Side-chain changes in a minibinder against a staphylococcal SarA/Rot regulator

The target was a SarA/Rot family transcriptional regulator from Staphylococcus pseudintermedius.

Target sequence: MYTEIKKKYSLTYEELFILTFILEHQQETYNVKDIIRSSKFKPYYITKAMQKLKDFGFLTKKRNEQDERTVIIEVSKEQYEKIASLFNEIETLL

Starting minibinder: HPPPAAEILRRQLREIRPRLATDDPERILREVRRYVREVKPYLSKEEIAELAAAALSFYVRAARRDPSLSPAQRRRALRVAHRILHVMASVAGE

Here is the predicted structure of the unmutated complex.
């Protein structure tokens, strides 16, 4: 018994957290450390989830030019709308 | 016939929505932990994850759209919603 999300994306708890964090804060950019800190999931799993979400086209990753250890994500208006549409589909499960 | 375990958990999660802004968060989290533990023998980890996703989507949108919530209540409901996701992930992985 699978959701349309599972069929299309196979999203994990970490990926869902990241996407809802984005929907909640509605910013154009996010520091990945802030997302990790607020998630209570291990950093490795958040970082892996970020890469999968980037590969699916929900966000763009960028390294800070002044500190290559700092990872920033960017979420365009188009990407935000894609995320919101996904959660409209998810809600039908409940 | 008896309701499927998924329908039981779905109903329990829907009934939490109006309590997110006002009820004791620790009581809510204890109830969610119990709900997930009770259905674990009957649901796969994937089924629990699907319901967690649906519940989180429902809680986040409900909190954003509820005009009766003060800004502080809205932030609290969103924080509790994310804590619920974390608890469900933790119990499902036990």
């Amino acid at each position: 018994m699978y959701t349309e999300i599972k069929k299309k994306y196979s999203l994990t708890y970490e990926e869902l957290f990241i996407l809802t964090f984005i929907l909640e804060h509605q910013q154009e950019t996010y520091n990945v450390k802030d997302i990790i800190r607020s998630s209570k999931f291990k950093p490795y799993y958040i970082t892996k989830a970020m890469q999968k979400l980037k590969d699916f086209g929900f966000l763009t990753k960028k390294r800070n030019e002044q500190d290559e250890r700092t990872v920033i994500i960017e979420v365009s208006k188009e990407q935000y709308e894609k995320i919101a549409s996904l959660f409209n589909e998810i809600e039908t499960l409940l | 016939h008896p309701p499927p375990a998924a329908e039981i958990l779905r109903r329990q999660l829907r009934e939490i929505r109006p309590r997110l802004a006002t009820d004791d968060p620790e009581r809510i989290l204890r109830e969610v932990r119990r709900y997930v533990r009770e259905v674990k023998p009957y649901l796969s980890k994937e089924e629990i994850a699907e319901l967690a996703a649906a519940a989180l989507s429902f809680y986040v949108r409900a909190a954003r759209r509820d005009p009766s919530l003060s800004p502080a209540q809205r932030r609290r409901a969103l924080r509790v919603a994310h804590r619920i996701l974390h608890v469900m992930a933790s119990v499902a992985g036990e």

All structures and changes in binding described here were predicted by computation, and none was measured.

1. The first candidate made the change L85->Y in binder helix 4, where the leucine had packed against target Y13 and F17. It was predicted to improve binding greatly and became the incumbent. The tyrosine kept both contacts, reached target F41 and hydrogen-bonded to the backbone of target Y13. A large ring with a polar tip probably suited this aromatic patch better than leucine.

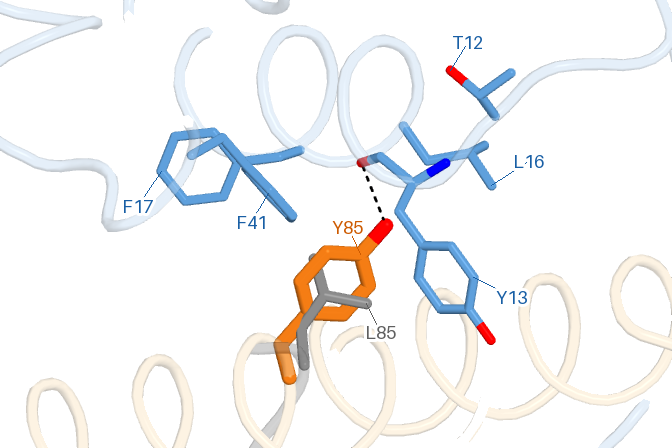
L85->Y beside target Y13, F17 and F41, with the old side chain gray, the new one orange and target residues blue. The close-ups each come from a single predicted structure, whose polar contacts are dashed; the text counts only contacts that most of the models share.

2. H86->E replaced the neighbouring histidine, which lay against target F17, S39, K40 and F41 and hydrogen-bonded to the K40 backbone. The change was predicted to impair binding and was dropped. Glutamate retained only the contacts with target K40, suggesting that in this pose it covered less surface than the ring had.

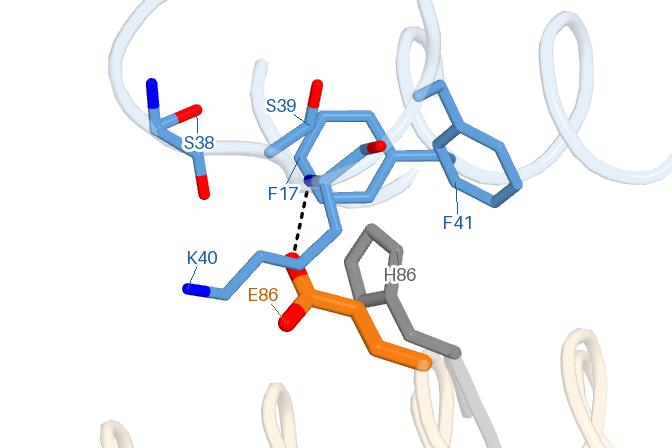
H86->E near target F17, S39, K40 and F41.

3. E50->Q/A89->L altered a helix 3 glutamate touching target Y2 and L93 and a helix 4 alanine touching target Y13 and F41. Together they were predicted to impair binding, and the incumbent stood. Binder Q50 only grazed the target, L89 kept just target Y13, and binder Y85 lost its packing on target Y13 and F41. The leucine may have crowded the tyrosine, although neither change was tested alone.

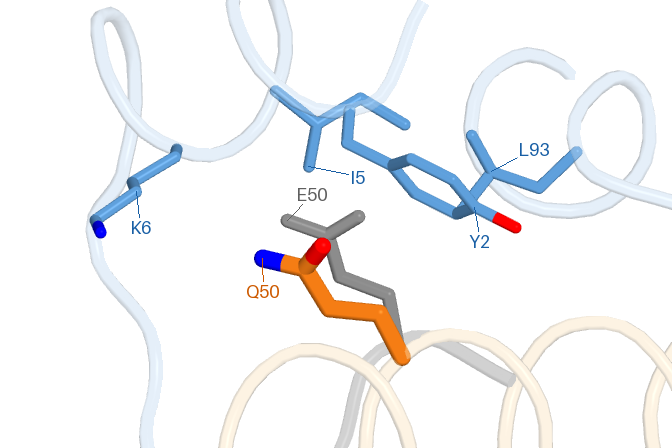
E50->Q near target Y2, I5, K6 and L93.

4. R61->Q/H86->E removed a helix 3 salt bridge to target E91 and again replaced the histidine lying against target F17 and S39 to F41. This pair was predicted to improve binding and was carried forward. The pose shifted: binder Q61 packed on target F87 and E91 and hydrogen-bonded to N88, while binder E86 now hydrogen-bonded to target Y13. Since glutamate alone had been unfavorable, the shorter, neutral residue at 61 probably allowed a different seating in which E86 found a partner.

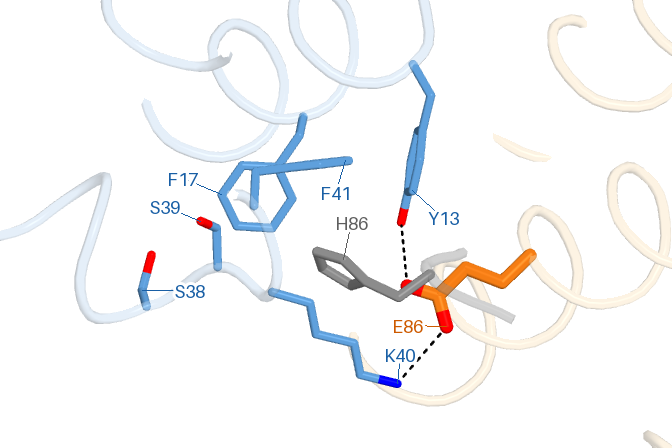
H86->E among target Y13, F17, K40 and F41.

5. In binder helix 1, R14->L replaced an arginine that packed on target L94 and hydrogen-bonded to its backbone. The new residue was predicted to impair binding and was not kept. Leucine preserved the packing but could not donate the hydrogen bond, which was the likely cost at this end of the target chain.

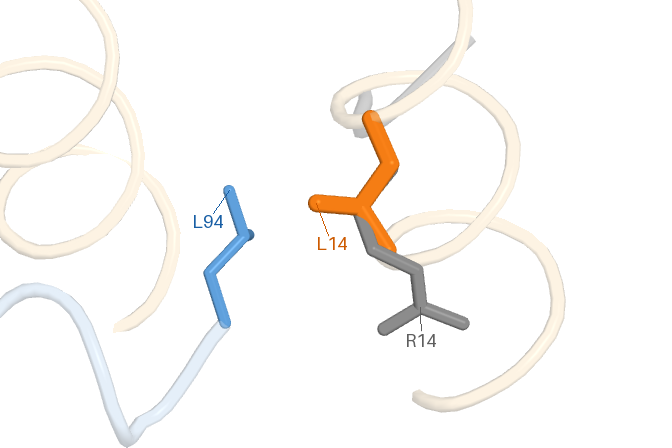
R14->L beside target L94.

6. L56->V shortened a helix 3 side chain resting on target Y13 and L16. It was predicted to impair binding severely and was discarded. Valine reached neither residue and merely brushed target T20. Hydrogen bonds from binder R64 to the target L23 backbone and from binder H82 to target Y13 also disappeared, so the length of the leucine seemed to support the surrounding interface.

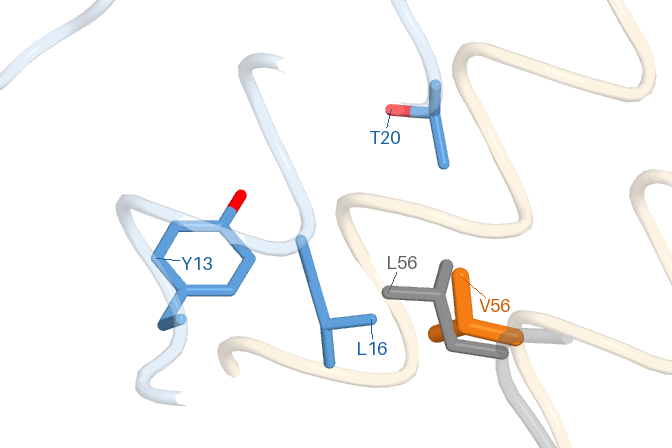
L56->V near target Y13, L16 and T20.

7. L13->F enlarged a helix 1 leucine in contact with target L94. This too was predicted to impair binding greatly, leaving the incumbent in place. Phenylalanine still touched target L94, but binder A55 lost that residue and binder L56 lost target Y13. The rigid ring may have disturbed how helix 3 sat against the target.

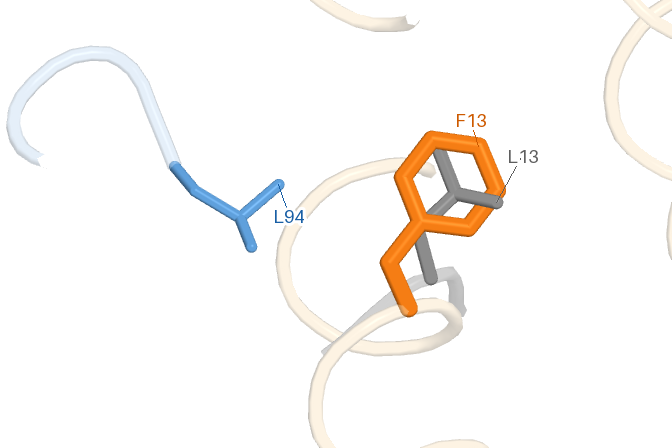
L13->F beside target L94.

8. A53->F put a ring on helix 3, where alanine had only skimmed target Y2, L16 and I90. The candidate was predicted to impair binding and was set aside. Phenylalanine did pack on target L11 and L16, so the contacts offered no clear explanation. The space may have been a poor fit for an inflexible ring.

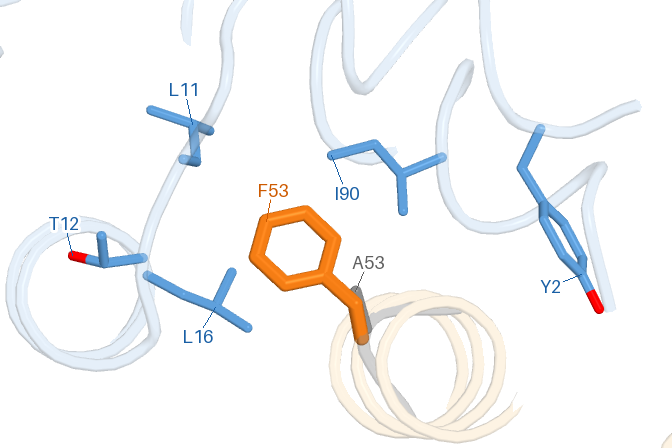
A53->F among target Y2, L11, L16 and I90.

9. V60->S/Y85->G trimmed a helix 3 valine packed on target T20 and the helix 4 tyrosine, which now lay on target Y13 and L16. The combination was predicted to impair binding sharply and was rejected. Both replacements scarcely reached the target, and binder H82 lost its hydrogen bond to target Y13. New hydrogen bonds to target F87 and E91 apparently could not offset the lost packing, and glycine may also have loosened the helix.

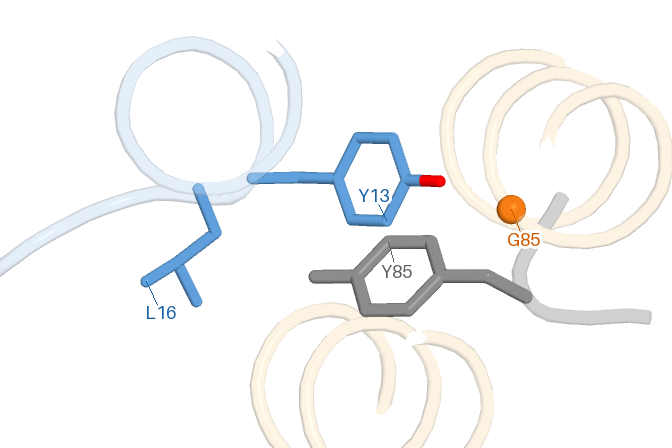
Y85->G near target Y13 and L16.

10. L78->I exchanged a helix 4 leucine lying against target E24 for its isomer. The change was predicted to improve binding, and this candidate became the incumbent. Isoleucine touched the same target residue, so the contacts did not explain the gain. Its earlier branch may have fitted the local surface more closely.

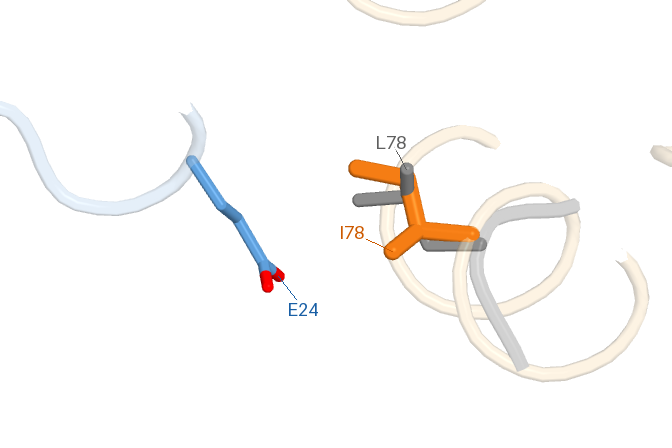
L78->I beside target E24.

11. H82->R/Y85->G changed two residues of helix 4. The histidine had hydrogen-bonded to target Y13 and T20 and packed on F17 and T20, while the tyrosine covered target Y13 and L16. The pair was predicted to impair binding and was not retained. Arginine kept similar contacts and added a salt bridge to target E24, but glycine left little contact at 85, and binder E86 lost its hydrogen bond to target Y13. Removal of the ring was the likelier cause, though the arginine was never tested separately.

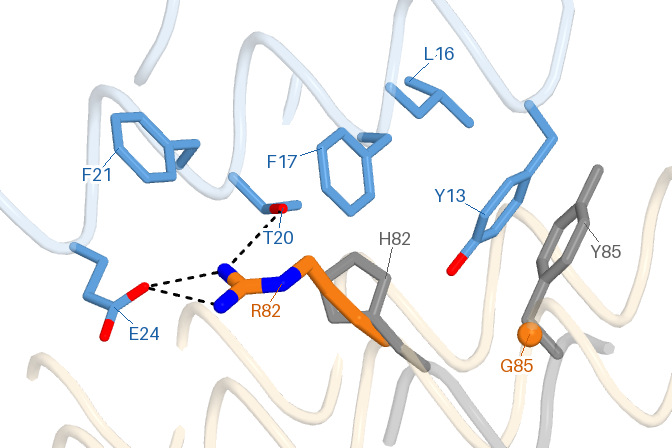
H82->R/Y85->G facing target Y13, L16, F17, T20 and E24.

12. S57->A/R64->M altered two positions in helix 3. The serine had sat against target F87, I90 and E91, and the arginine had packed on target L23 and hydrogen-bonded to its backbone and to Y80. The changes were predicted to improve binding, and both entered the incumbent. Alanine kept all the serine's packing, while methionine lay against target E24 instead. Alanine favors helices and spares a hydroxyl from burial on a largely nonpolar surface, but this candidate alone could not apportion the gain.

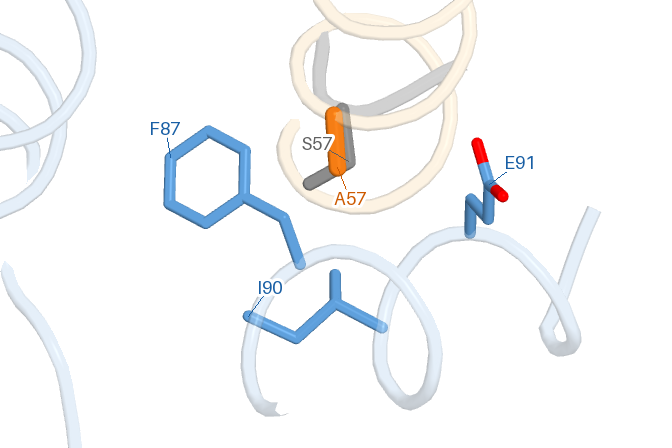
S57->A against target F87, I90 and E91.

13. A57->P/R79->I replaced that alanine, seated on target F87, I90 and E91, along with a helix 4 arginine that had no lasting target contact. This candidate was predicted to impair binding markedly and was abandoned. Isoleucine likewise made no steady contact. Binder P57 and Q61 no longer packed on target E91, and binder A54 lost target L94. Proline, which interrupts helical hydrogen bonding, plausibly distorted helix 3, although an effect of isoleucine on the fold could not be excluded.

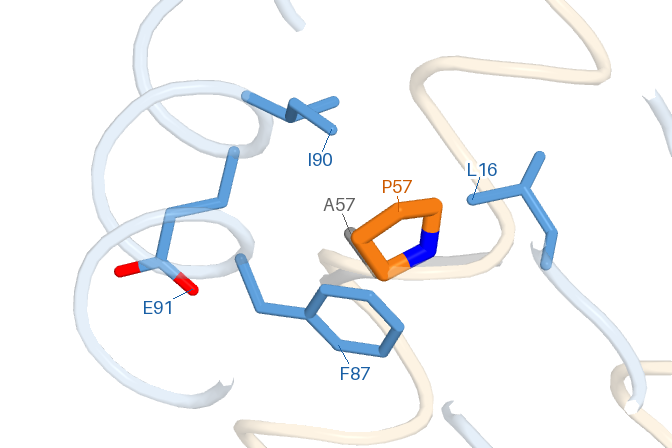
A57->P near target F87, I90 and E91.

14. Y85->M substituted a flexible chain for the helix 4 ring on target Y13 and L16. It was predicted to impair binding, so tyrosine stayed. Methionine touched both residues, yet binder L56 lost its packing on target Y13 and binder H82 its hydrogen bond to it. The ring thus appeared to help hold target Y13 where other binder residues could reach it.

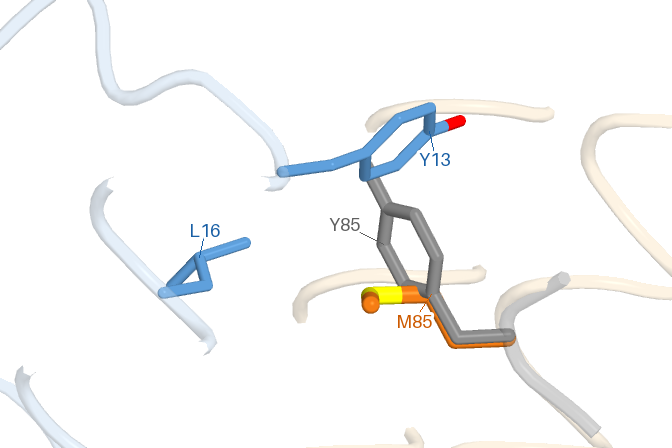
Y85->M against target Y13 and L16.

15. L51->V shortened a helix 3 residue that had only glancing contact with target L93 and L94. Binding was predicted to stay about the same, and the incumbent was retained. Valine still grazed target L94, consistent with a peripheral position that had little to lose.

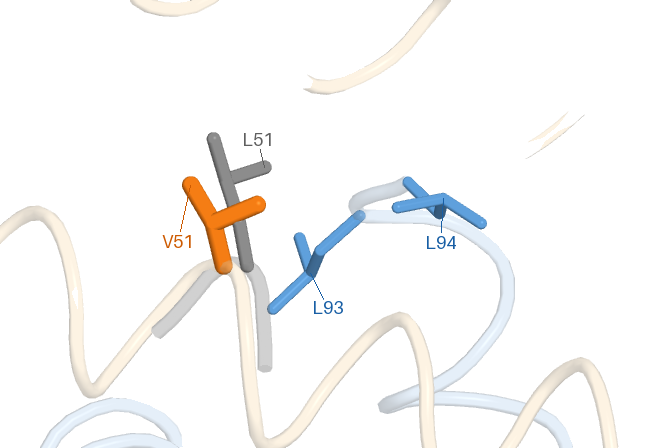
L51->V near target L93 and L94.

16. E50->D shortened the helix 3 acid that rested on target Y2. This was predicted to leave binding essentially unchanged and was not adopted. Aspartate kept that contact and formed a salt bridge with target K6. At the edge of an interface, such a charge pair may gain little over contact with water.

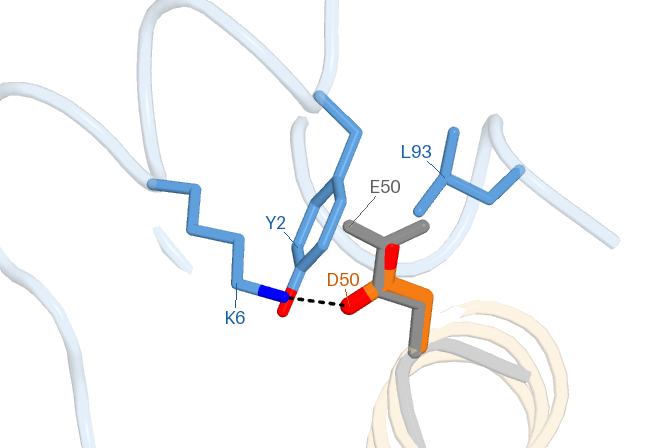
E50->D near target Y2 and K6.

17. A53->M lengthened the helix 3 alanine that lightly touched target L16 and I90. It was predicted to have little effect on binding, and alanine remained. Methionine packed on both target residues. Its flexibility may have let it fit where phenylalanine fared poorly, though the added contact brought no evident benefit.

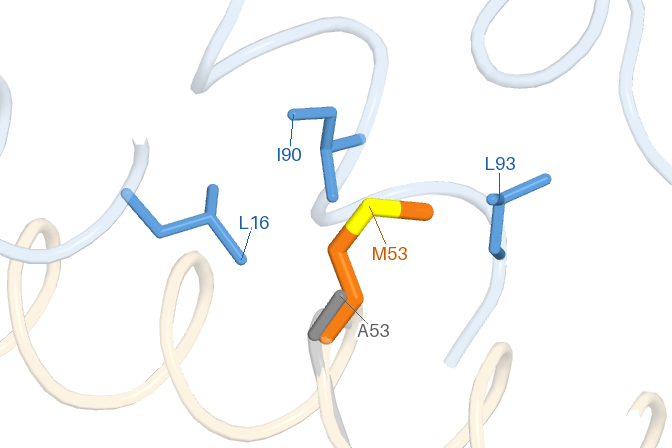
A53->M beside target L16 and I90.

18. M64->K/Y85->L replaced the helix 3 methionine on target E24 and returned the tyrosine on target Y13 and L16 to leucine. The pair was predicted to impair binding substantially and was dropped. Lysine hydrogen-bonded to target Y80, and leucine touched only target Y13, which lost its hydrogen bonds to binder H82 and E86 and its packing with binder L56. This resembled the other losses of the ring, although lysine may have contributed.

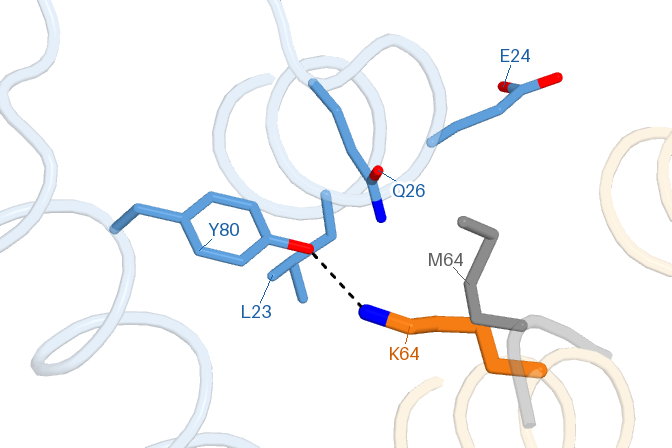
M64->K near target L23, E24 and Y80.

19. M64->R restored the original arginine in helix 3, in place of the methionine touching target E24. Binding was predicted to be about equal, so methionine was kept. Arginine regained its packing on target L23 and its hydrogen bonds to the L23 backbone and Y80. Since either residue served here, the gain in candidate 12 most likely came from S57->A.

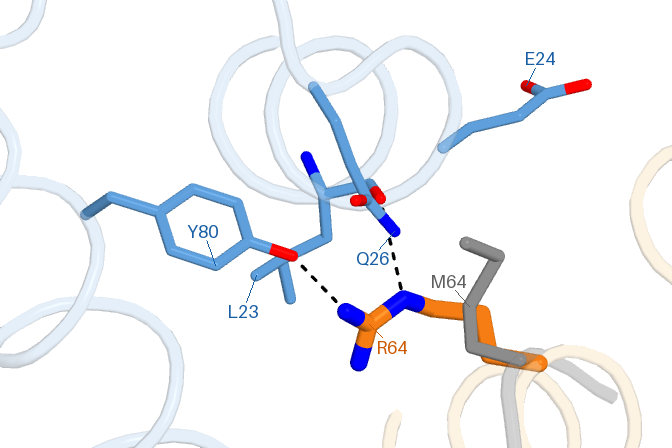
M64->R near target L23, E24 and Y80.

The best design overall was candidate 12, carrying S57->A/R61->Q/R64->M/L78->I/L85->Y/H86->E. It was predicted to bind far better than the starting design, with a confidently modelled interface.

Final minibinder: HPPPAAEILRRQLREIRPRLATDDPERILREVRRYVREVKPYLSKEEIAELAAAALAFYVQAAMRDPSLSPAQRRRAIRVAHRIYEVMASVAGE

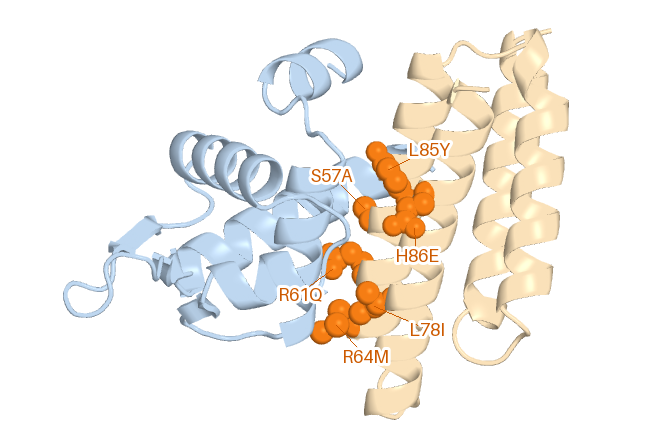
The final complex, with the target pale blue, the binder pale orange and side chains that differ from the start as orange spheres.

The predictions favored a binder that enclosed target Y13, L16, F17 and T20 with tyrosine at 85 and leucine at 56, supported by binder V60 and H82. Against target F87, I90 and E91, they favored a small, helix-forming alanine at 57. Glutamine at 61 and glutamate at 86 were favored as a pair, hydrogen-bonding to target N88 and Y13 respectively. Target L94 was best met by leucine at 13 and by arginine at 14, which could bond to its backbone, and target E24 by isoleucine at 78.

Binder positions 50, 51, 53 and 64 tolerated some variation, but extra contacts there brought no predicted gain. The predictions argued against giving up the ring at 85, shortening 56, placing phenylalanine at 13 or 53, removing the hydrogen-bond donor at 14 and, less certainly, putting proline at 57.